# A nanobody at the helices and strands of a prohead protease

One asparagine sits at the end of a helix in our target, a prohead protease from Eubacteriales, and two loops of a nanobody close around it.

The target sequence: MDIRKLLFKTLNIKPITNLTVDNKVYYLHIPNIPKEGQYVEYEILNEYGEDYGDGREILTTYRIQVDIFSYKAGDKFFELEKEIRKAMLSNGFIKENVFDAYEKETKLYHKAMRFNITL

The starting nanobody: EVQLVESGGGVVQPGGSLRLSCAASGFLFKDNAMYWYRQAAGIERELIASIFISGLTAYVDSVKGRFTISRDNSENTMYLQMNSLRAEDTGLYYCATRLITSYGTIPVWGQGTLVTVSS

Folding the sequences together gives this model.
């Protein structure tokens, strides 16, 4: 199973991409930071194997971060968070922590959403 | 009410085949990943196959190449085609999903269908 393909197919859906400035989601980083609107980046933070079925199987746990960057923390920012959470949870990802930040130098609101999945 | 109903289990000789079905109702089948689990005597229930919203699939190593998970969204039905069956495949087979709650997800299980592989 290619976890990057699963992540892309999970996040690259119209309810999510229609809320982004360029109708895309980006692995690791966006090549050119837009001057307005919001965008989404995603990454795999780590992965590790664990025994399953009394050691009969080894599954891999992937820890995922999905980031929203936005010039406004308004309705569209919250809607994008909700759509990402719905898509990830519907596809079997387990929700972990959410972290909010505001970067004064870039004037971007940042929401980091963490998930895991075991395959 | 949410229901998952498995069928297709039975007694089969080693090397034989069975096809399991899981009829789903009470939720948006096409919008959720679906899973097959198996439980052998004295062992915890273990995940063996997953099918995601996009149609991507994942399998544990012990069933790769022998089992095929599929779904028919128009019939709200998931399938497991089991070929080259072995004695160690004997057990209760459950279909499952995870449904979104305000807090994350909860698992939903069928009642299971028994597969017995014996000569």
């Amino acid at each position: 199973m290619d976890i990057r393909k699963l992540l892309f197919k999970t996040l690259n859906i119209k309810p999510i991409t229609n809320l982004t400035v360029d109708n895309k989601v980006y692995y690791l980083h966006i090549p050119n930071i837009p001057k307005e609107g919001q965008y989404v980046e995603y990454e795999i933070l780590n992965e590790y194997g664990e025994d399953y079925g009394d050691g009969r199987e080894i599954l891999t746990t992937y820890r995922i971060q999905v980031d929203i960057f936005s010039y406004k923390a308004g309705d569209k920012f919250f809607e994008l968070e909700k759509e990402i959470r719905k898509a990830m949870l519907s596809n079997g990802f387990i929700k972990e922590n959410v972290f909010d930040a505001y970067e004064k130098e870039t004037k971007l609101y940042h929401k980091a959403m963490r998930f895991n999945i075991t395959l | 009410e949410v229901q998952l109903v498995e069928s297709g289990g039975g007694v089969v000789q080693p090397g034989g085949s069975l096809r399991l079905s899981c009829a789903a109702s009470g939720f948006l089948f096409k919008d959720n990943a679906m899973y097959w689990y198996r439980q052998a005597a004295g062992i915890e229930r273990e995940l063996i196959a997953s099918i995601f919203i996009s149609g991507l699939t994942a399998y544990v190593d012990s069933v790769k190449g022998r089992f095929t998970i599929s779904r028919d969204n128009s019939e709200n039905t998931m399938y497991l085609q089991m070929n080259s069956l072995r004695a160690e495949d004997t057990g209760l087979y459950y279909c499952a999903t995870r449904l979104i709650t305000s807090y994350g997800t909860i698992p939903v299980w069928g009642q299971g269908t028994l597969v017995t592989v014996s000569s």

Both the structures and the effect of each mutation come from computation, not measurement. Numbering is sequential along each chain.

That asparagine is the target's Asn91. The binder's CDR1 and CDR2 loops meet it and neighbouring Ser90, while CDR3 lies against Lys86 and Leu89 on the same helix. CDR2 also reaches the target's N-terminus, and the framework rests on the target's strand residues Tyr52, Arg56 and Glu57. Each variant is made from the current lead and compared with it.

## The loops around Asn91

We begin with F52Y/S54N, which scores far below the starting design. The binder's Phe52 nestles among the target's Met1, Leu6, Asn91 and Leu119, and its Ser54 touches the target's Lys9. The variant has no reliable pose. A hydroxyl may be unwelcome in that mostly greasy pocket, but we cannot separate the two mutations.

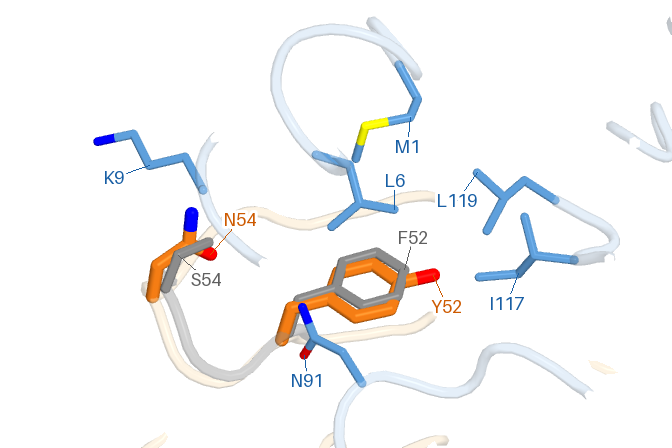
F52Y/S54N laid onto the earlier pose, with old side chains gray, new ones orange, and the target's Met1, Leu6, Lys9, Asn91, Ile117 and Leu119 blue. In every panel, a dashed line is a polar contact in that particular model; some don't hold up in repeat predictions, and the text doesn't count them.

With I100V, in CDR3, predicted binding is stronger. Isoleucine lies against the target's Lys86 and Leu89, whereas valine touches Leu89 and Ser90. The shorter side chain may fit this helix more comfortably, and the variant becomes the current lead.

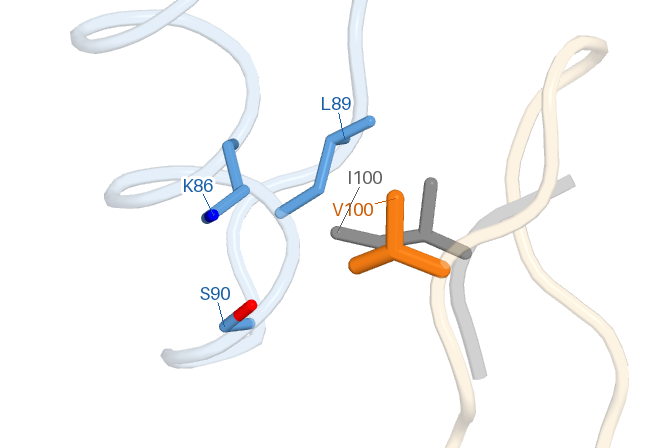
I100V beside the target's Lys86, Leu89 and Ser90.

A33N gives much lower predicted affinity. The binder's Ala33 rests on the target's Asn91 and hydrogen-bonds to Ser90, backbone to backbone. With asparagine the placement becomes uncertain, perhaps because such close backbones leave little room.

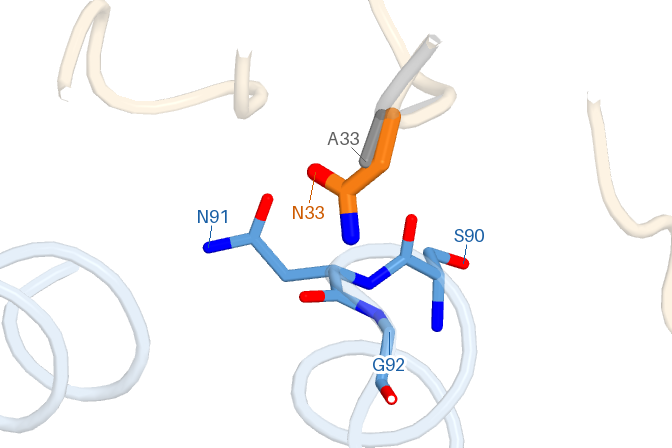
A33N laid onto the earlier pose, with the target's Ser90, Asn91 and Gly92.

T105Y scores far below the current lead. This CDR3 threonine leans on the target's Leu89, and with tyrosine no dependable pose emerges. The ring may be too bulky.

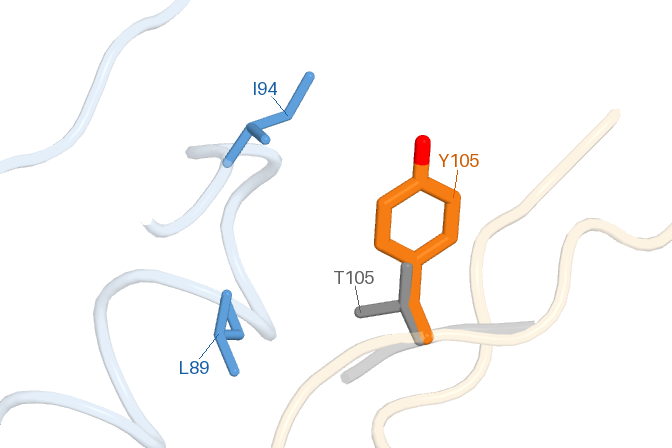
T105Y with the target's Leu89 and Ile94.

For N32H/I53E, predicted binding is much weaker. The binder's Ile53 covers the target's Ser90 and Asn91, with a backbone hydrogen bond to the latter. The variant sits differently: glutamate contacts Ser90 and bonds to the backbones of Ser90 and Gly92, while histidine loses Asn32's faint touch on Ser90. Either mutation could be responsible.

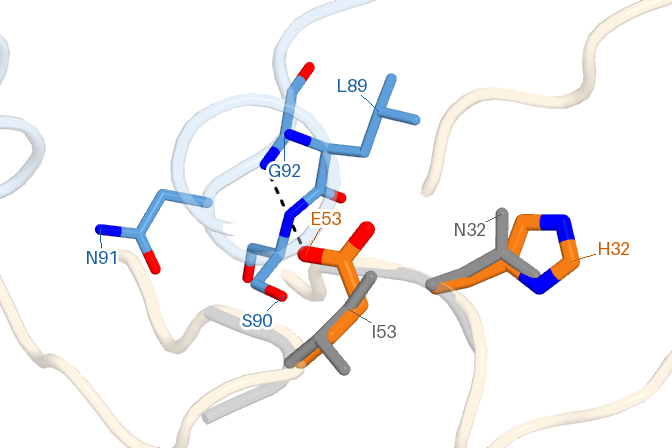
N32H/I53E, the old binder laid onto the new pose, with the target's Leu89, Ser90, Asn91 and Gly92.

## Along Leu89 and Ser90

Predicted affinity for D31W is far lower. The binder's Asp31 only grazes the target's Ser90, yet tryptophan leaves the pose in doubt. So light a contact does not explain the loss.

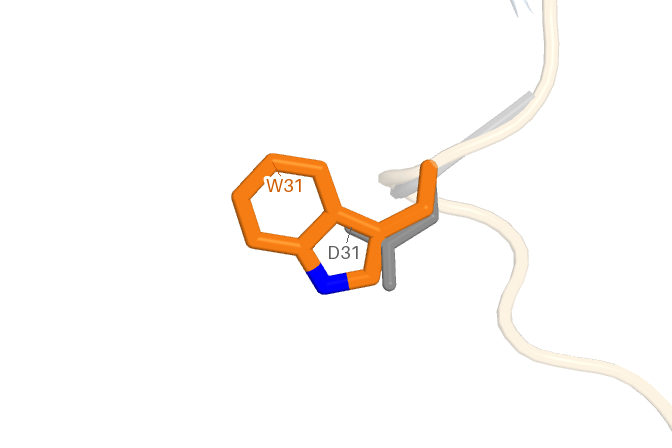
D31W laid onto the earlier pose, with no target residue close enough to draw.

G104T scores below the current lead. Both glycine and threonine just brush the target's Leu89. Elsewhere, the binder's Ser102 and Tyr103 gain contact with the target's Arg85, but its Arg38 comes near the target's Arg56. That repulsion, or a stiffer CDR3, may outweigh the gains.

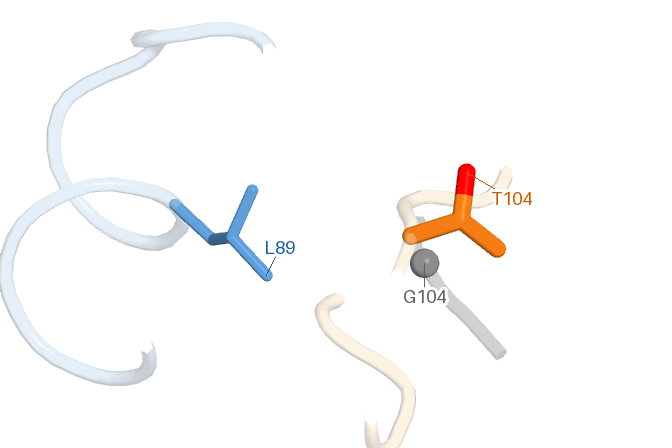
G104T next to the target's Leu89.

I53V leaves predicted binding about the same. Valine keeps the packing and backbone hydrogen bond at the target's Asn91 and gives up Ser90, so isoleucine's extra carbon appears dispensable. The current lead retains Ile53.

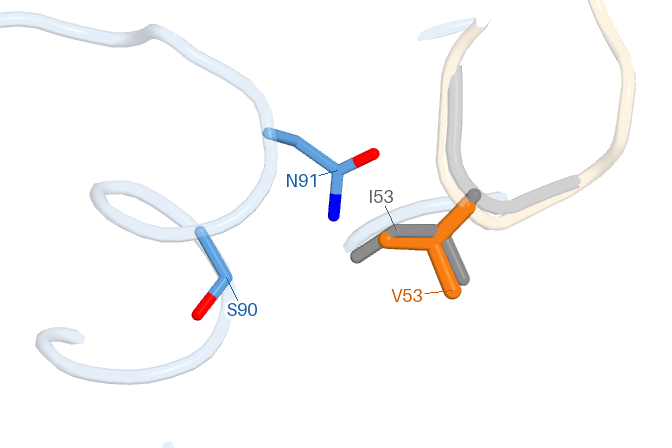
I53V with the target's Ser90 and Asn91.

With N32R, predicted affinity is much lower. Asparagine hardly reaches the target's Ser90, and the arginine variant cannot be placed reliably. A positive charge may suit this helix poorly, since it already carries Arg85 and Lys86.

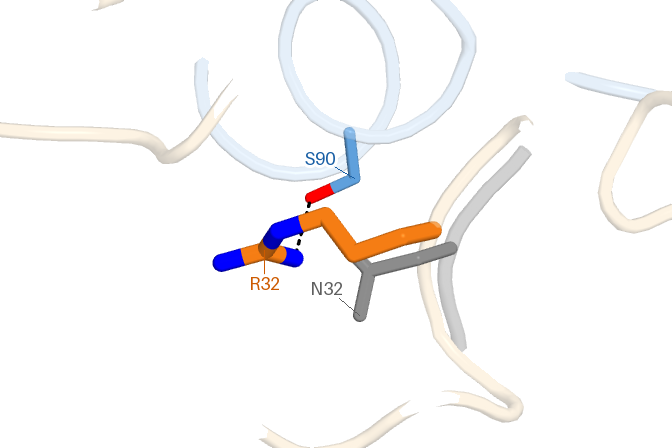
N32R near the target's Ser90.

## The N-terminal helix and the neighbouring loops

S54D scores far below the current lead. Serine sits against the target's Lys9, so we might expect aspartate to form a salt bridge, but no convincing pose appears. Stripping water from a carboxylate may cost more than the pairing returns.

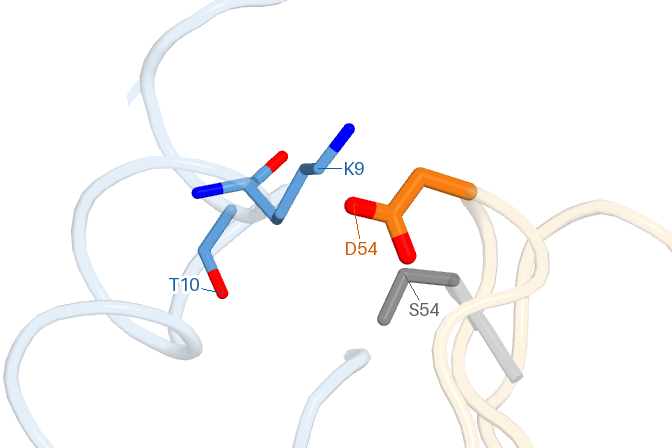
S54D beside the target's Lys9 and Thr10.

F52M/G104V makes predicted binding much weaker. In the current lead, Phe52 contacts the target's Met1, Leu6, Asn91, Ile117 and Leu119, while Gly104 skims the target's Leu89. The pose becomes uncertain, which could reflect losing the ring, the glycine or both.

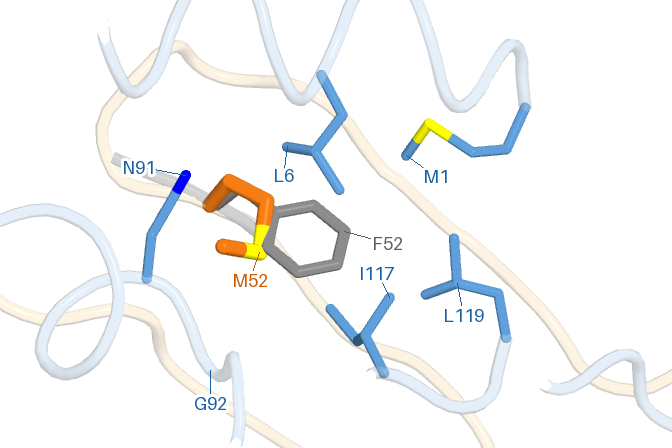
F52M laid onto the earlier pose, among the target's Met1, Leu6, Asn91, Gly92, Ile117 and Leu119.

For F52I, predicted affinity is far lower. Isoleucine is hydrophobic too, yet it yields no trustworthy pose. This single mutation suggests that the pocket around the target's Leu6 and Leu119 needs phenylalanine's flat shape and reach.

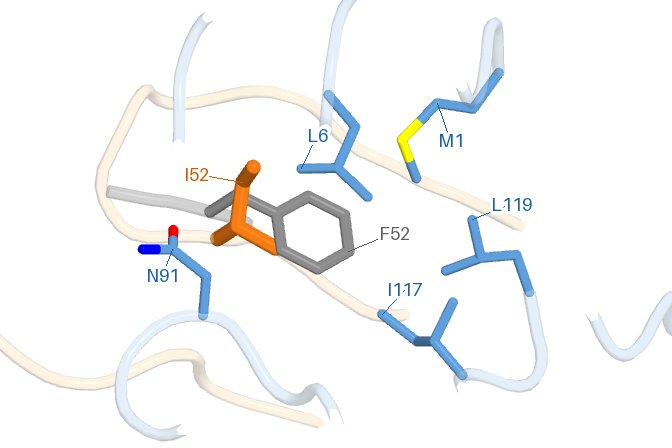
F52I among the target's Met1, Leu6, Asn91, Ile117 and Leu119.

Over in CDR1, D31L scores far below the current lead. Aspartate's glancing contact with the target's Ser90 gives way to an unsettled pose. Since leucine and tryptophan fare alike, the charge or polarity may matter, though the contacts do not show how.

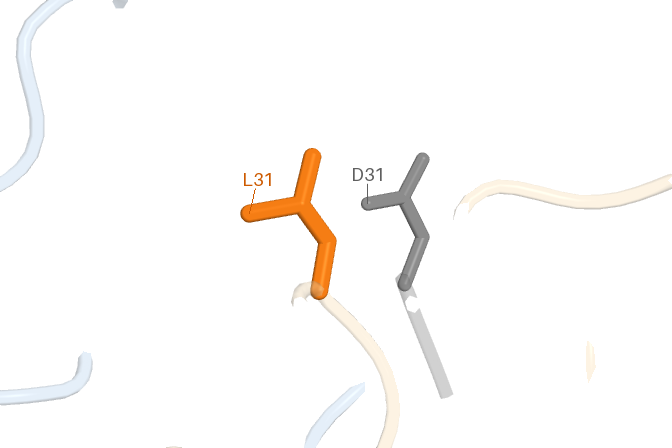
D31L, with no target residue close enough to draw.

## CDR3 and the helix at Arg85

With L28T/S102G, predicted binding is stronger. Binder position 28 has no steady target contact before or after. Ser102 has none either, but Gly102 makes a backbone hydrogen bond to the target's Arg85, and the binder's Tyr103 settles against that arginine. Glycine may let the loop bend closer, although neither mutation is tested alone. Both pass into the current lead.

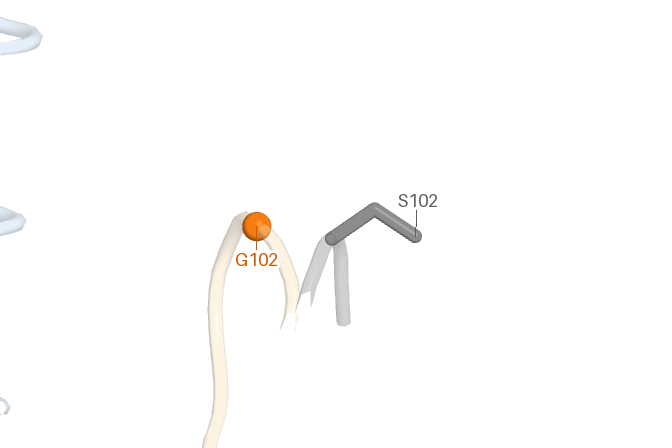
S102G, with no target residue close enough to draw.

S54F/T105D has much lower predicted affinity. The small side chains facing the target's Lys9 and Leu89 are both replaced, and the pose is unreliable. Crowding at the lysine and a charge beside the leucine are each plausible causes.

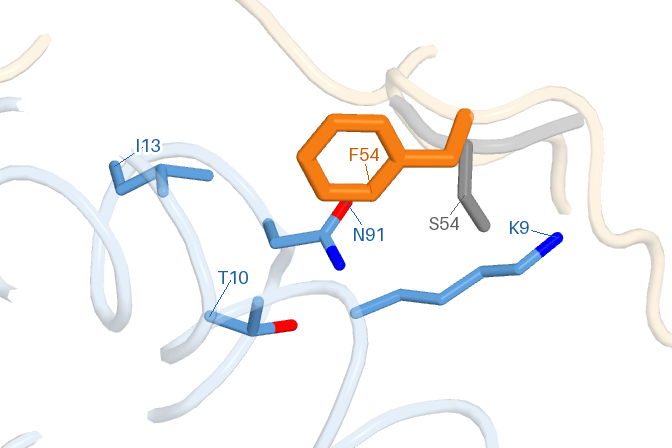
S54F with the target's Lys9, Thr10, Ile13 and Asn91.

T105M scores far below the current lead. Methionine might seem a natural partner for the target's Leu89, but no clear placement results. Together with the tyrosine variant, this suggests that threonine's compact, branched shape matters.

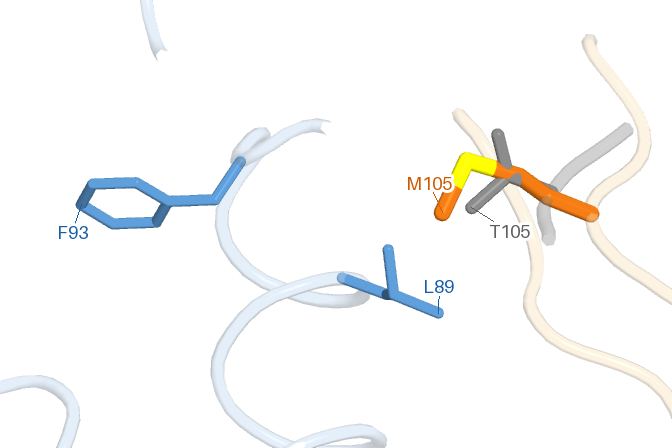
T105M laid onto the earlier pose, with the target's Leu89 and Phe93.

Y103S leaves predicted affinity essentially unchanged. Tyrosine touches the target's Arg85 and Lys95, whereas serine keeps only Arg85, and the binder's Gly102 loses its hydrogen bond. Neither the ring nor that bond appears essential. Tyr103 stays in the current lead.

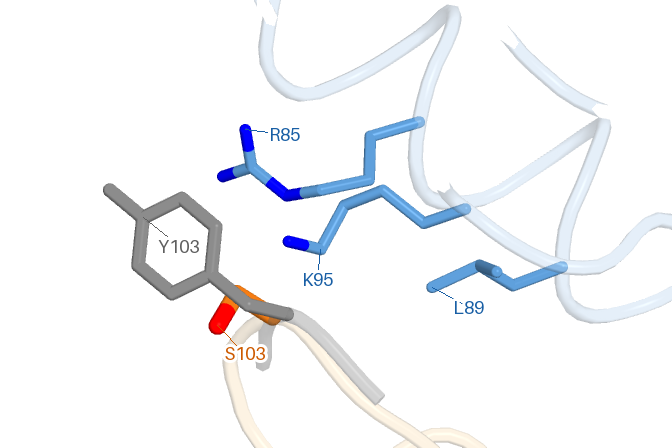
Y103S with the target's Arg85, Leu89 and Lys95.

## CDR1 and CDR2 against the helices

For N32Y, predicted affinity is higher. Where asparagine only grazes the target's Ser90, tyrosine lies against it. The binder's Asp31 gains a backbone hydrogen bond to that serine and its Ile43 meets the target's Arg56, although Gly102's bond to the target's Arg85 is lost. An uncharged ring may help seat CDR1 on the helix, and we carry Tyr32 forward.

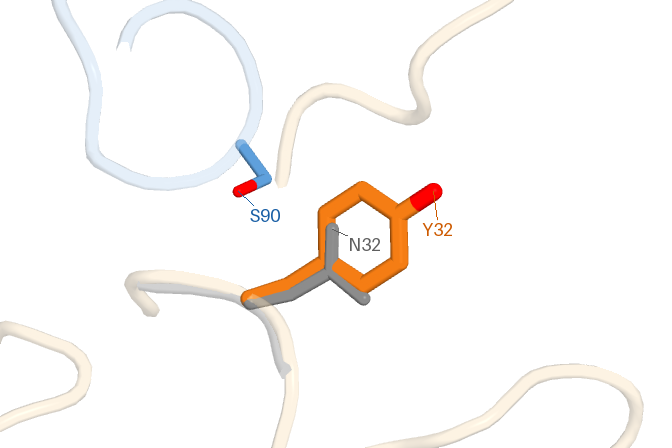
N32Y beside the target's Ser90.

Y32N/L56I scores below the current lead. Restoring asparagine loosens the contact with the target's Ser90, and the binder loses Asp31's hydrogen bond while regaining Gly102's. Isoleucine keeps leucine's contacts with the target's Lys5, Leu6 and Lys9 and adds Met1. The reversal could account for the decline, leaving the effect of L56I unclear. Neither mutation is kept.

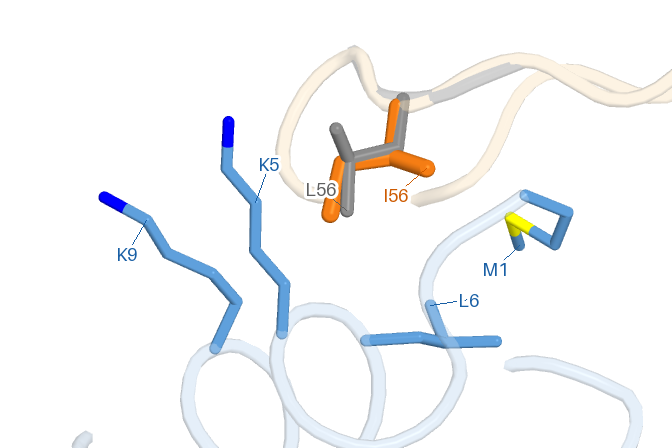
L56I with the target's Met1, Lys5, Leu6 and Lys9.

## The interface as a whole

The best design of the series carries L28T/N32Y/I100V/S102G. It scores far above the start, and its interface is predicted with confidence.

Its sequence: EVQLVESGGGVVQPGGSLRLSCAASGFTFKDYAMYWYRQAAGIERELIASIFISGLTAYVDSVKGRFTISRDNSENTMYLQMNSLRAEDTGLYYCATRLVTGYGTIPVWGQGTLVTVSS

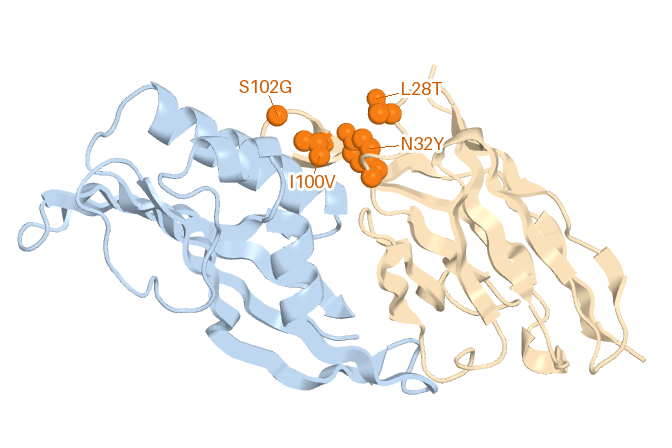
The whole final complex, target pale blue and binder pale orange, with side chains that differ from the start as orange spheres.

So what does this target want? The predictions favor a binder that hugs the helix at the target's Leu89, Ser90 and Asn91, with backbone hydrogen bonds from binder positions 31, 33 and 53. In CDR1 they favor aspartate at 31, tyrosine at 32 and a small alanine at 33. In CDR2 they favor phenylalanine at 52 for the hydrophobic pocket, isoleucine or valine at 53, and serine at 54. In CDR3 they favor compact residues: valine at 100, glycine at 104, threonine at 105, and glycine at 102 when paired with threonine at 28. Position 103 accepts tyrosine or serine. The framework supplies further contacts, including a salt bridge from its Glu46 to the target's Arg56, though no variant tests them.

The predictions disfavor replacing the binder's Phe52, enlarging 33 or 105, and putting a large hydrophobe at 31, arginine at 32 or aspartate at 54. A nearby opposite charge or greasy surface is not enough to make a mutation favorable, and here the side chain seems to need the shape to match.